A nanobody against a DUF3263 protein from Mycobacteriales

We began with a 122-residue nanobody, modelled against a DUF3263 domain-containing protein from Mycobacteriales. Every structure here was computed, and so was every verdict on whether a mutation strengthened, weakened or maintained binding.

Target sequence: MDTHAGSKLDEMVDFEAKWYRLGGGPSDEIHDRFGMSDRTFFTELNDLMSDGAKFGEIAPEELAVMRAVIRRRLWLAR

Starting nanobody: QVQLQESGGGLVQAGGSLRLSCAASGNTGGIEAMGWYRQAPGKEREFVASIYWDGITFYADSVKGRFTISRDNAKNTVYLQMNSLKPEDTAVYYCAVHKLEGWSSGSFKAYWGQGTQVTVSS

Predicted starting complex, target first:
């Protein structure tokens, strides 16, 4: 398991936690900061949300909103 | 391109009220959400409030119950009514817009205003 990839995922979570209430991270900032397309970025966050542990700072009701935003962004990125 | 015009900031006594406005102009199609962030000296910019195209709103815990966000869709304008202001609310308030730029790619872009100063004296 690449520990560098796990650290990058923590940064992705922190970034999106600042943005989900305004519709999720802007596409150009996602690309500039993480080198990712929207599709890749939100796919990884969606997969991570099934694990739950890395979102412990976000209240359960807010986490439901964040998940909905992530899934909507994935749908739009297809 | 979207241009944002903020207004309504100023100096007010603690317990007072202010109403911020932010009008979006230019290519305003595809706006998904509008909202407000604020930045106090020496601190990071923080979320204040947002409103989605369908009317759903969000508030930071620190302003919940005191601030109200609303929107006039016909004018592409968002308002932030700030009541029961505290010295801790002192900051530059930035309007933000989140816009879908390309429907086929799903590309989203944030636009920011220049900011308006709110100063709450004790």
């Amino acid at each position: 398991m690449d520990t560098h990839a796990g650290s990058k995922l923590d940064e992705m979570v922190d970034f999106e936690a600042k943005w989900y209430r305004l519709g999720g991270g802007p596409s150009d900032e996602i690309h500039d900061r993480f080198g990712m397309s929207d599709r890749t970025f939100f796919t990884e966050l969606n997969d991570l949300m099934s694990d739950g542990a890395k979102f412990g700072e976000i209240a359960p009701e807010e986490l439901a909103v964040m998940r909905a935003v992530i899934r909507r962004r994935l749908w739009l990125a297809r | 391109q979207v241009q944002l015009q903020e207004s309504g900031g100023g100096l007010v006594q603690a317990g007072g009220s202010l109403r911020l406005s932010c009008a979006a102009s230019g290519n305003t199609g595809g706006i998904e959400a509008m909202g407000w962030y604020r930045q106090a000296p020496g601190k990071e910019r923080e979320f204040v409030a947002s409103i989605y195209w369908d009317g759903i709103t969000f508030y930071a815990d620190s302003v919940k119950g005191r601030f109200t966000i609303s929107r006039d869709n016909a004018k592409n304008t968002v308002y932030l009514q700030m009541n029961s202001l505290k010295p801790e609310d002192t900051a530059v308030y930035y309007c933000a817009v989140h816009k879908l730029e390309g429907w086929s790619s799903g590309s989203f872009k944030a636009y920011w205003g220049q900011g308006t100063q709110v100063t709450v004296s004790s």

Residues were numbered sequentially along each chain, without an antibody numbering scheme. The nanobody sat over the target's loop from Y20 to P26 and the helices around it. Binder residues S50, Y52 and H98 hydrogen-bonded to that loop's backbone, while F47 and F58 lay against target R21, and A33 against target L22. In CDR3, A110 met the target's W19 and P26, and F108 held target S27 through backbone hydrogen bonds. Salt bridges joined binder E32 to target R72 and binder E44 to target K18. Each trial put one mutation into the parent sequence, the best nanobody up to that point.

1. F58H, in CDR2, came out ahead in the prediction. Histidine lay against the target's R21 and V65 just as phenylalanine had, so the contacts did not explain the gain. A smaller, more polar ring may have suited a spot beside a charged arginine. H58 entered the parent sequence.

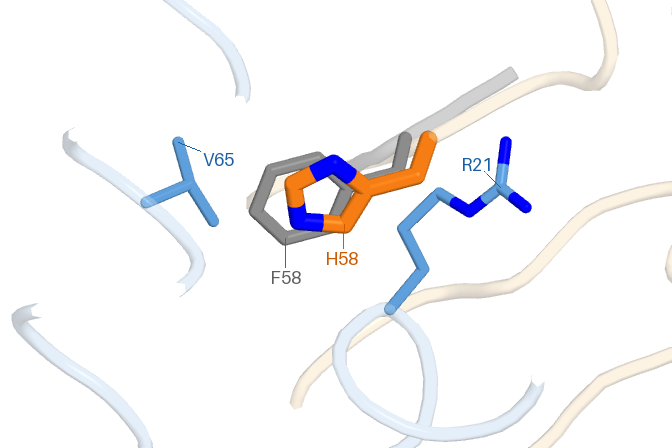
F58H beside target R21 and V65, with the old side chain in gray, the new one in orange and target residues in blue. These views use one predicted model apiece and draw its polar contacts as dashes; only those that persist from model to model count as bonds in the text.

2. A96G, in CDR3, was predicted to impair binding. Both residues only grazed target L22, and binder Y37 and Y52 even picked up contacts with target L22 and V69, respectively. Perhaps glycine loosened the base of CDR3. We kept the alanine.

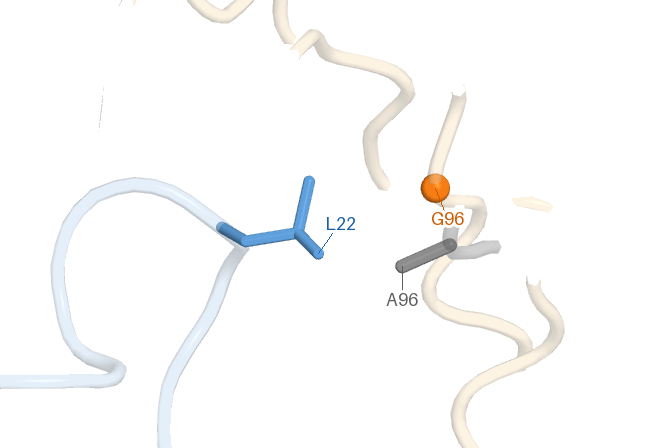
A96G and target L22.

3. A110L, also in CDR3, was expected to enhance affinity. Leucine met the same target residues, W19 and P26, and probably covered their nonpolar rings more fully. The interface shifted too: binder Y37, Y52 and H98 gained contacts with target L22, V69 and P26, respectively, while the salt bridge to target K18 and contacts with target G23 were lost. The leucine was carried forward.

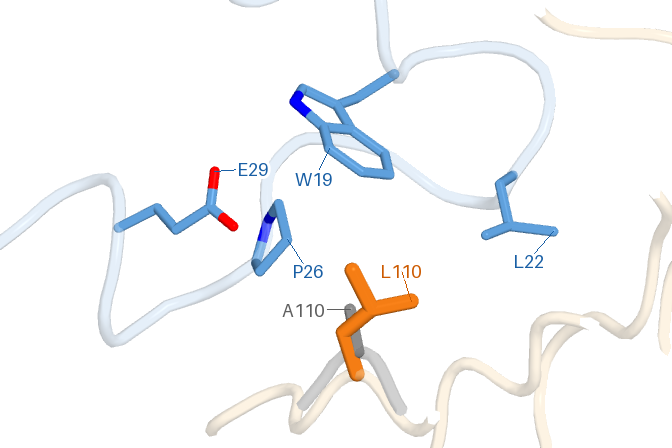
A110L among target W19, L22, P26 and E29.

4. With H98M, in CDR3, predicted affinity was higher. Histidine had hydrogen-bonded to the backbone of the target's L22 and G24. Methionine gave up those bonds but stayed against target L22 and P26, and binder E32 settled against target R72. A flexible, nonpolar chain was apparently worth more here than the hydrogen bonds. M98 joined the parent sequence.

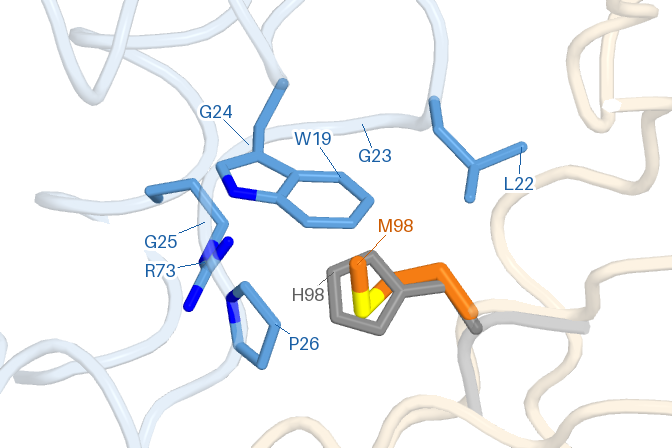
H98M with target W19, the stretch from L22 to P26, and R73.

5. S107T, in CDR3, was predicted to be tolerated, with no clear gain. Serine had brushed target S27, and threonine brushed both S27 and D38. An extra methyl group presumably mattered little at the rim of the interface, and the serine stayed.

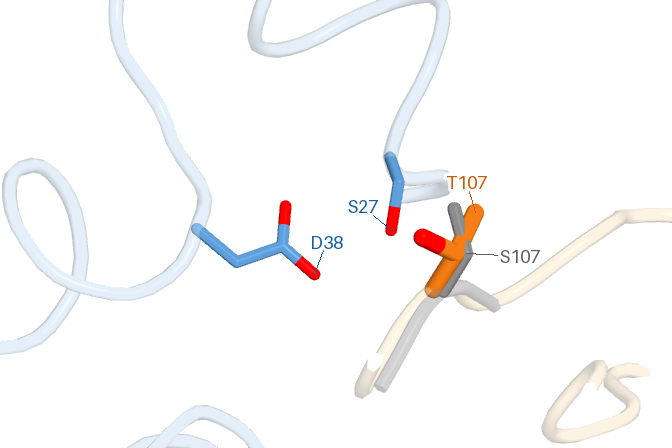
S107T near target S27 and D38.

6. G35W, in CDR1, came out far behind in the prediction. Glycine had scarcely reached target L22, whereas tryptophan pressed against both L22 and W19. Other contacts formed, but binder A33 lost target L22 and binder Y37 lost target W19. The large ring had probably wedged into a space that was already snug, so we retained glycine.

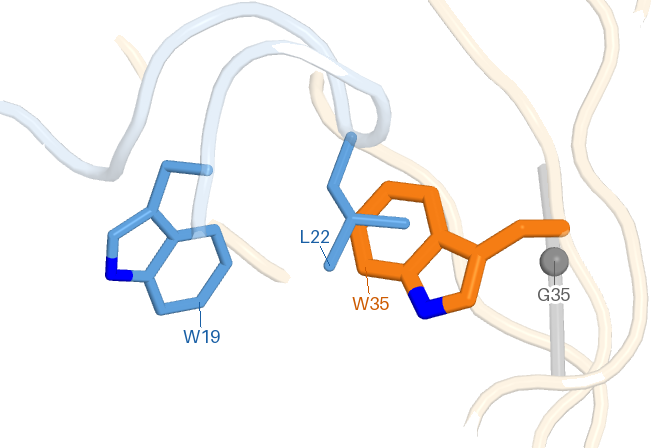
G35W with target W19 and L22.

7. E32Y, in CDR1, left predicted affinity about the same. Glutamate's salt bridge to target R72 disappeared, as did binder W53's contact with that arginine. In exchange, tyrosine rested on target G23, and binder Y52 hydrogen-bonded to that glycine's backbone. The changes seemed to cancel, and the parent sequence kept E32.

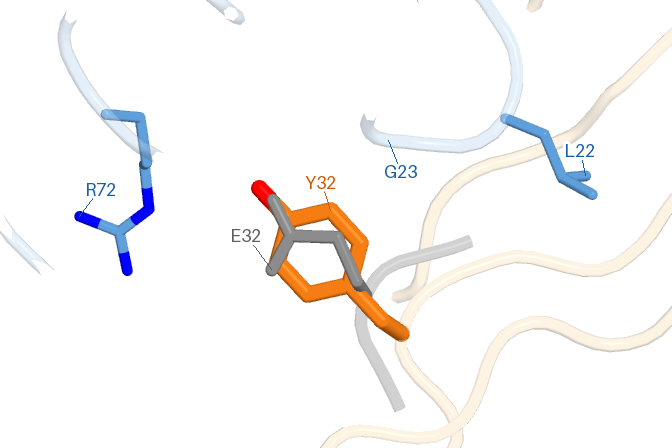
E32Y with target L22, G23 and R72.

8. Y59F, in CDR2, was neutral in the prediction. Either ring made only glancing contact with target R21, which suggested that the hydroxyl did little at the interface. The mutation was not adopted.

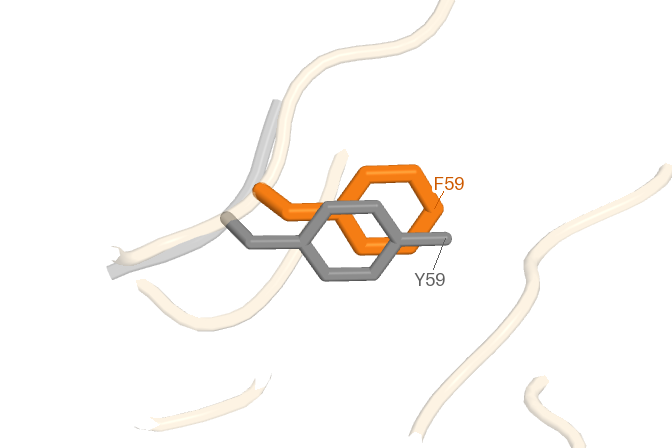
Y59F, with no target residue close enough to be drawn.

9. F108V, in CDR3, was expected to reduce affinity. The backbone hydrogen bonds to target S27 survived, as did contact with target R73. But the shorter valine no longer reached target L76, and the lost nonpolar coverage was the likely cost. Phenylalanine remained.

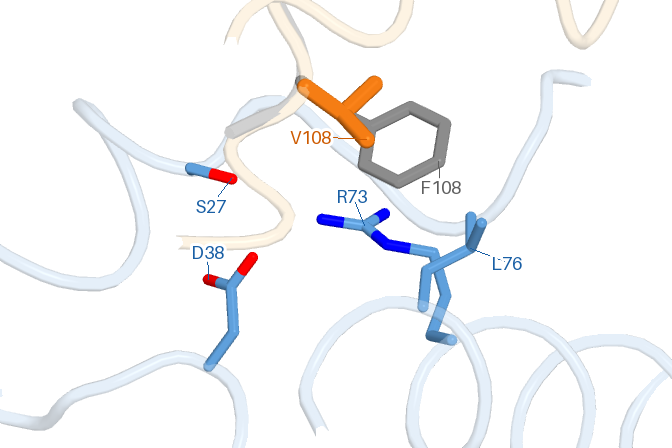
F108V among target S27, D38, R73 and L76.

10. S50D, in CDR2, was predicted to be severely damaging. Serine had hydrogen-bonded to the backbone of target R21; with aspartate, the nanobody could not be placed reliably, so there were no new contacts to read. Burying a charge beside that backbone may have been too costly, even with an arginine nearby. We kept S50.

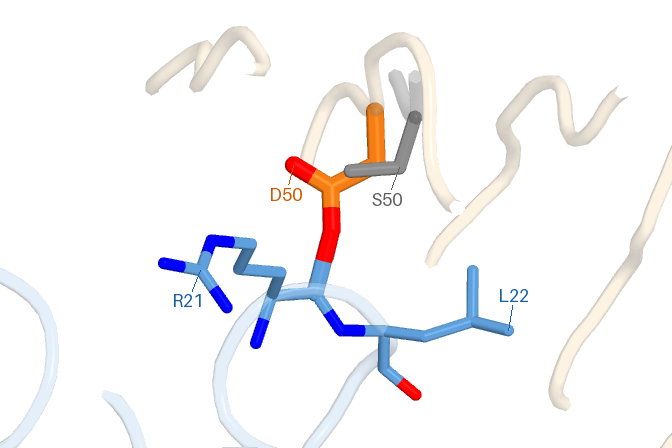
S50D with target R21 and L22.

11. For L110M, in CDR3, predicted affinity was lower. Methionine kept leucine's contacts with target W19 and P26 and added L22, but the binder's framework residues Y37 and W112 both lost touch with W19. Leucine's compact, branched shape seemed to fit this patch better, and it stayed.

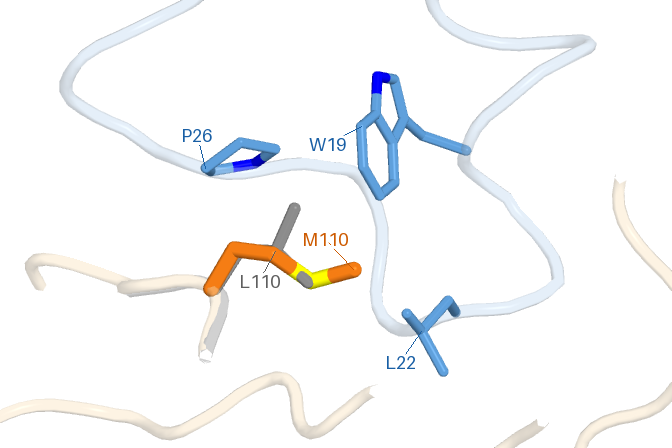
L110M against target W19, L22 and P26.

12. M98S came out behind in the prediction. Serine touched target L22 and restored a hydrogen bond to its backbone, but fell short of target P26, which methionine had reached. Once more, a hydrogen bond at this CDR3 position seemed a poor substitute for nonpolar coverage. The parent sequence was unchanged.

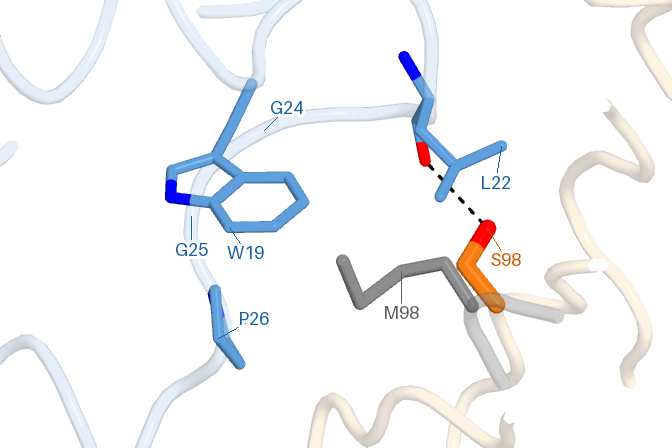
M98S with target W19, L22, G24, G25 and P26.

13. M98V was predicted to impair binding sharply. Valine retained target L22 but missed P26, and the binder also lost contacts with target V69 and R72. Being nonpolar was evidently not enough. Valine lacked both methionine's reach and serine's hydrogen bond, and its branch near the backbone may have fitted poorly. Methionine stayed.

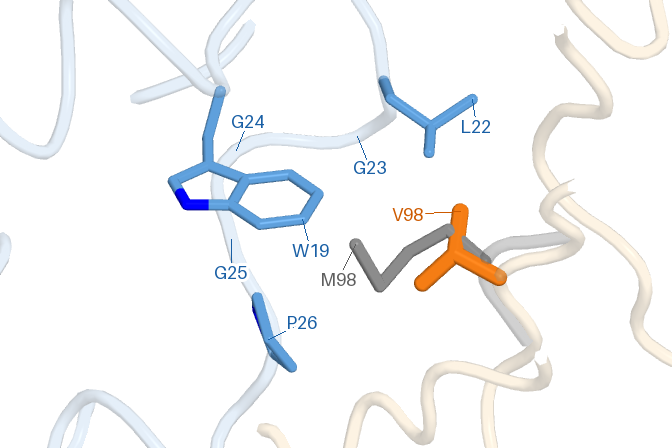
M98V with target W19 and the stretch from L22 to P26.

14. S50I was expected to reduce affinity drastically. Isoleucine had no hydroxyl for the bond to target R21's backbone, and no dependable arrangement of the complex emerged. Together with the aspartate result, this suggested that the CDR2 site needed something small, polar and uncharged. The serine was retained.

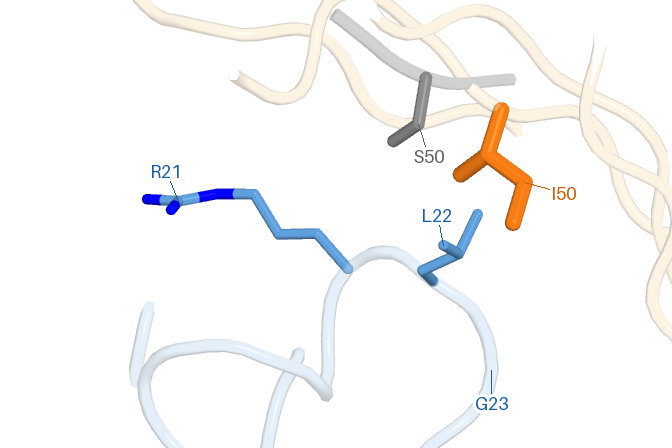
S50I with target R21, L22 and G23.

15. W103G, in CDR3, made no appreciable difference in the prediction. Neither residue had a lasting contact with the target, which probably explained why such a large ring could go unmissed. The parent sequence kept its tryptophan.

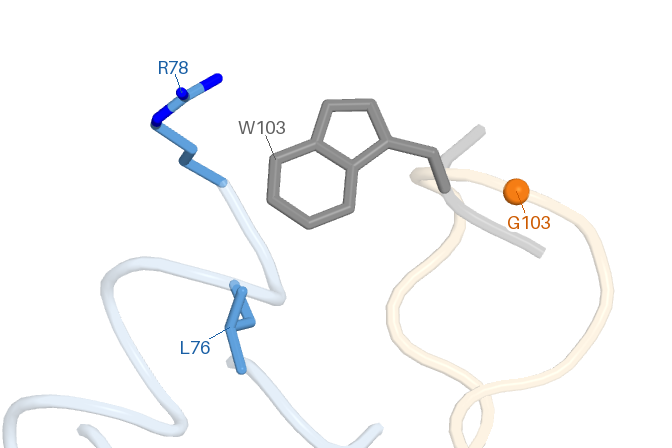
W103G with target L76 and R78.

16. Y52P, in CDR2, was predicted to be tolerated, neither helping nor hurting. Tyrosine had hydrogen-bonded to the backbone of target Y20 and leaned on target R21 and V69, while proline merely skimmed R21. Binder L100 gained a contact with target L76, but the contacts did not really explain why so much could be given up. We stayed with tyrosine.

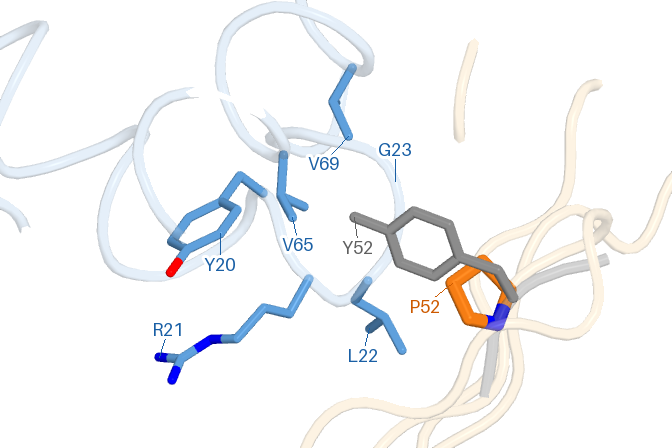
Y52P with target Y20, R21, L22, G23, V65 and V69.

17. H58N, in CDR2, was predicted to improve binding. Asparagine let go of target V65 but stayed against target R21 and added a hydrogen bond to its backbone. Binder Y52 took over the V65 contact and also met target G23. The small amide probably suited this polar spot better than either ring had, and it was carried forward.

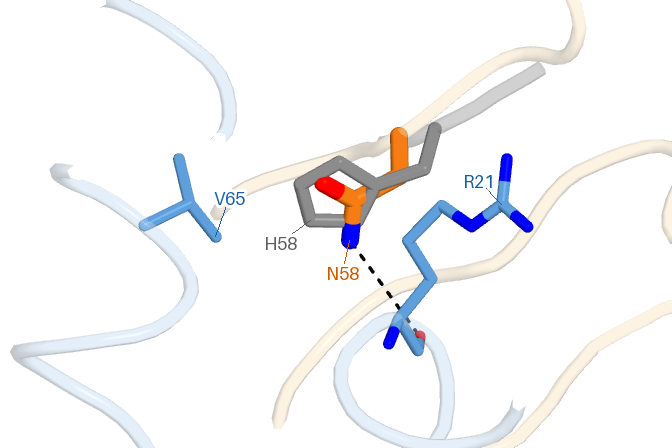
H58N beside target R21 and V65.

The best design overall therefore differed from the start by F58N, H98M and A110L. It came out far ahead of the starting nanobody in the prediction, and its interface was modelled with confidence.

Final nanobody: QVQLQESGGGLVQAGGSLRLSCAASGNTGGIEAMGWYRQAPGKEREFVASIYWDGITNYADSVKGRFTISRDNAKNTVYLQMNSLKPEDTAVYYCAVMKLEGWSSGSFKLYWGQGTQVTVSS

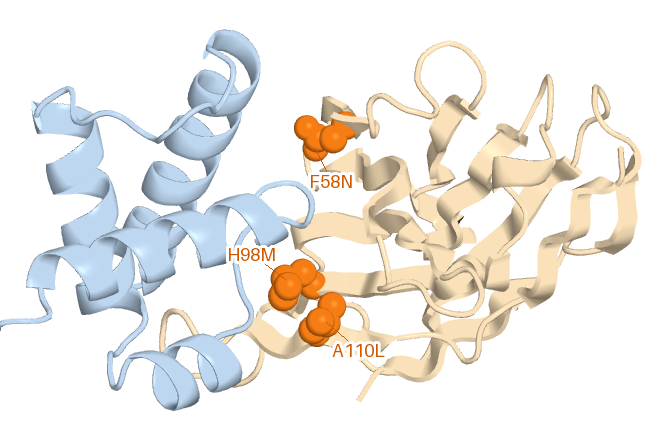
The whole final complex, with the target in pale blue, the binder in pale orange and the side chains that differ from the start as orange spheres.

So what did this target want from a binder? Around target R21, the predictions favored small, neutral hydrogen-bonding side chains: serine at binder position 50 and asparagine at 58. Over the target's W19, L22 and P26, they favored nonpolar side chains of the right shape, a long methionine at binder position 98 and a branched leucine at 110. At binder position 108, they preferred a ring large enough to reach target L76. Binder positions 32, 52, 59, 103 and 107 accepted the substitutions tried, without predicted benefit. The things to avoid, by these predictions, were charge or bulk at binder position 50, a large ring at 35, glycine at 96, and short side chains at 98 or 108.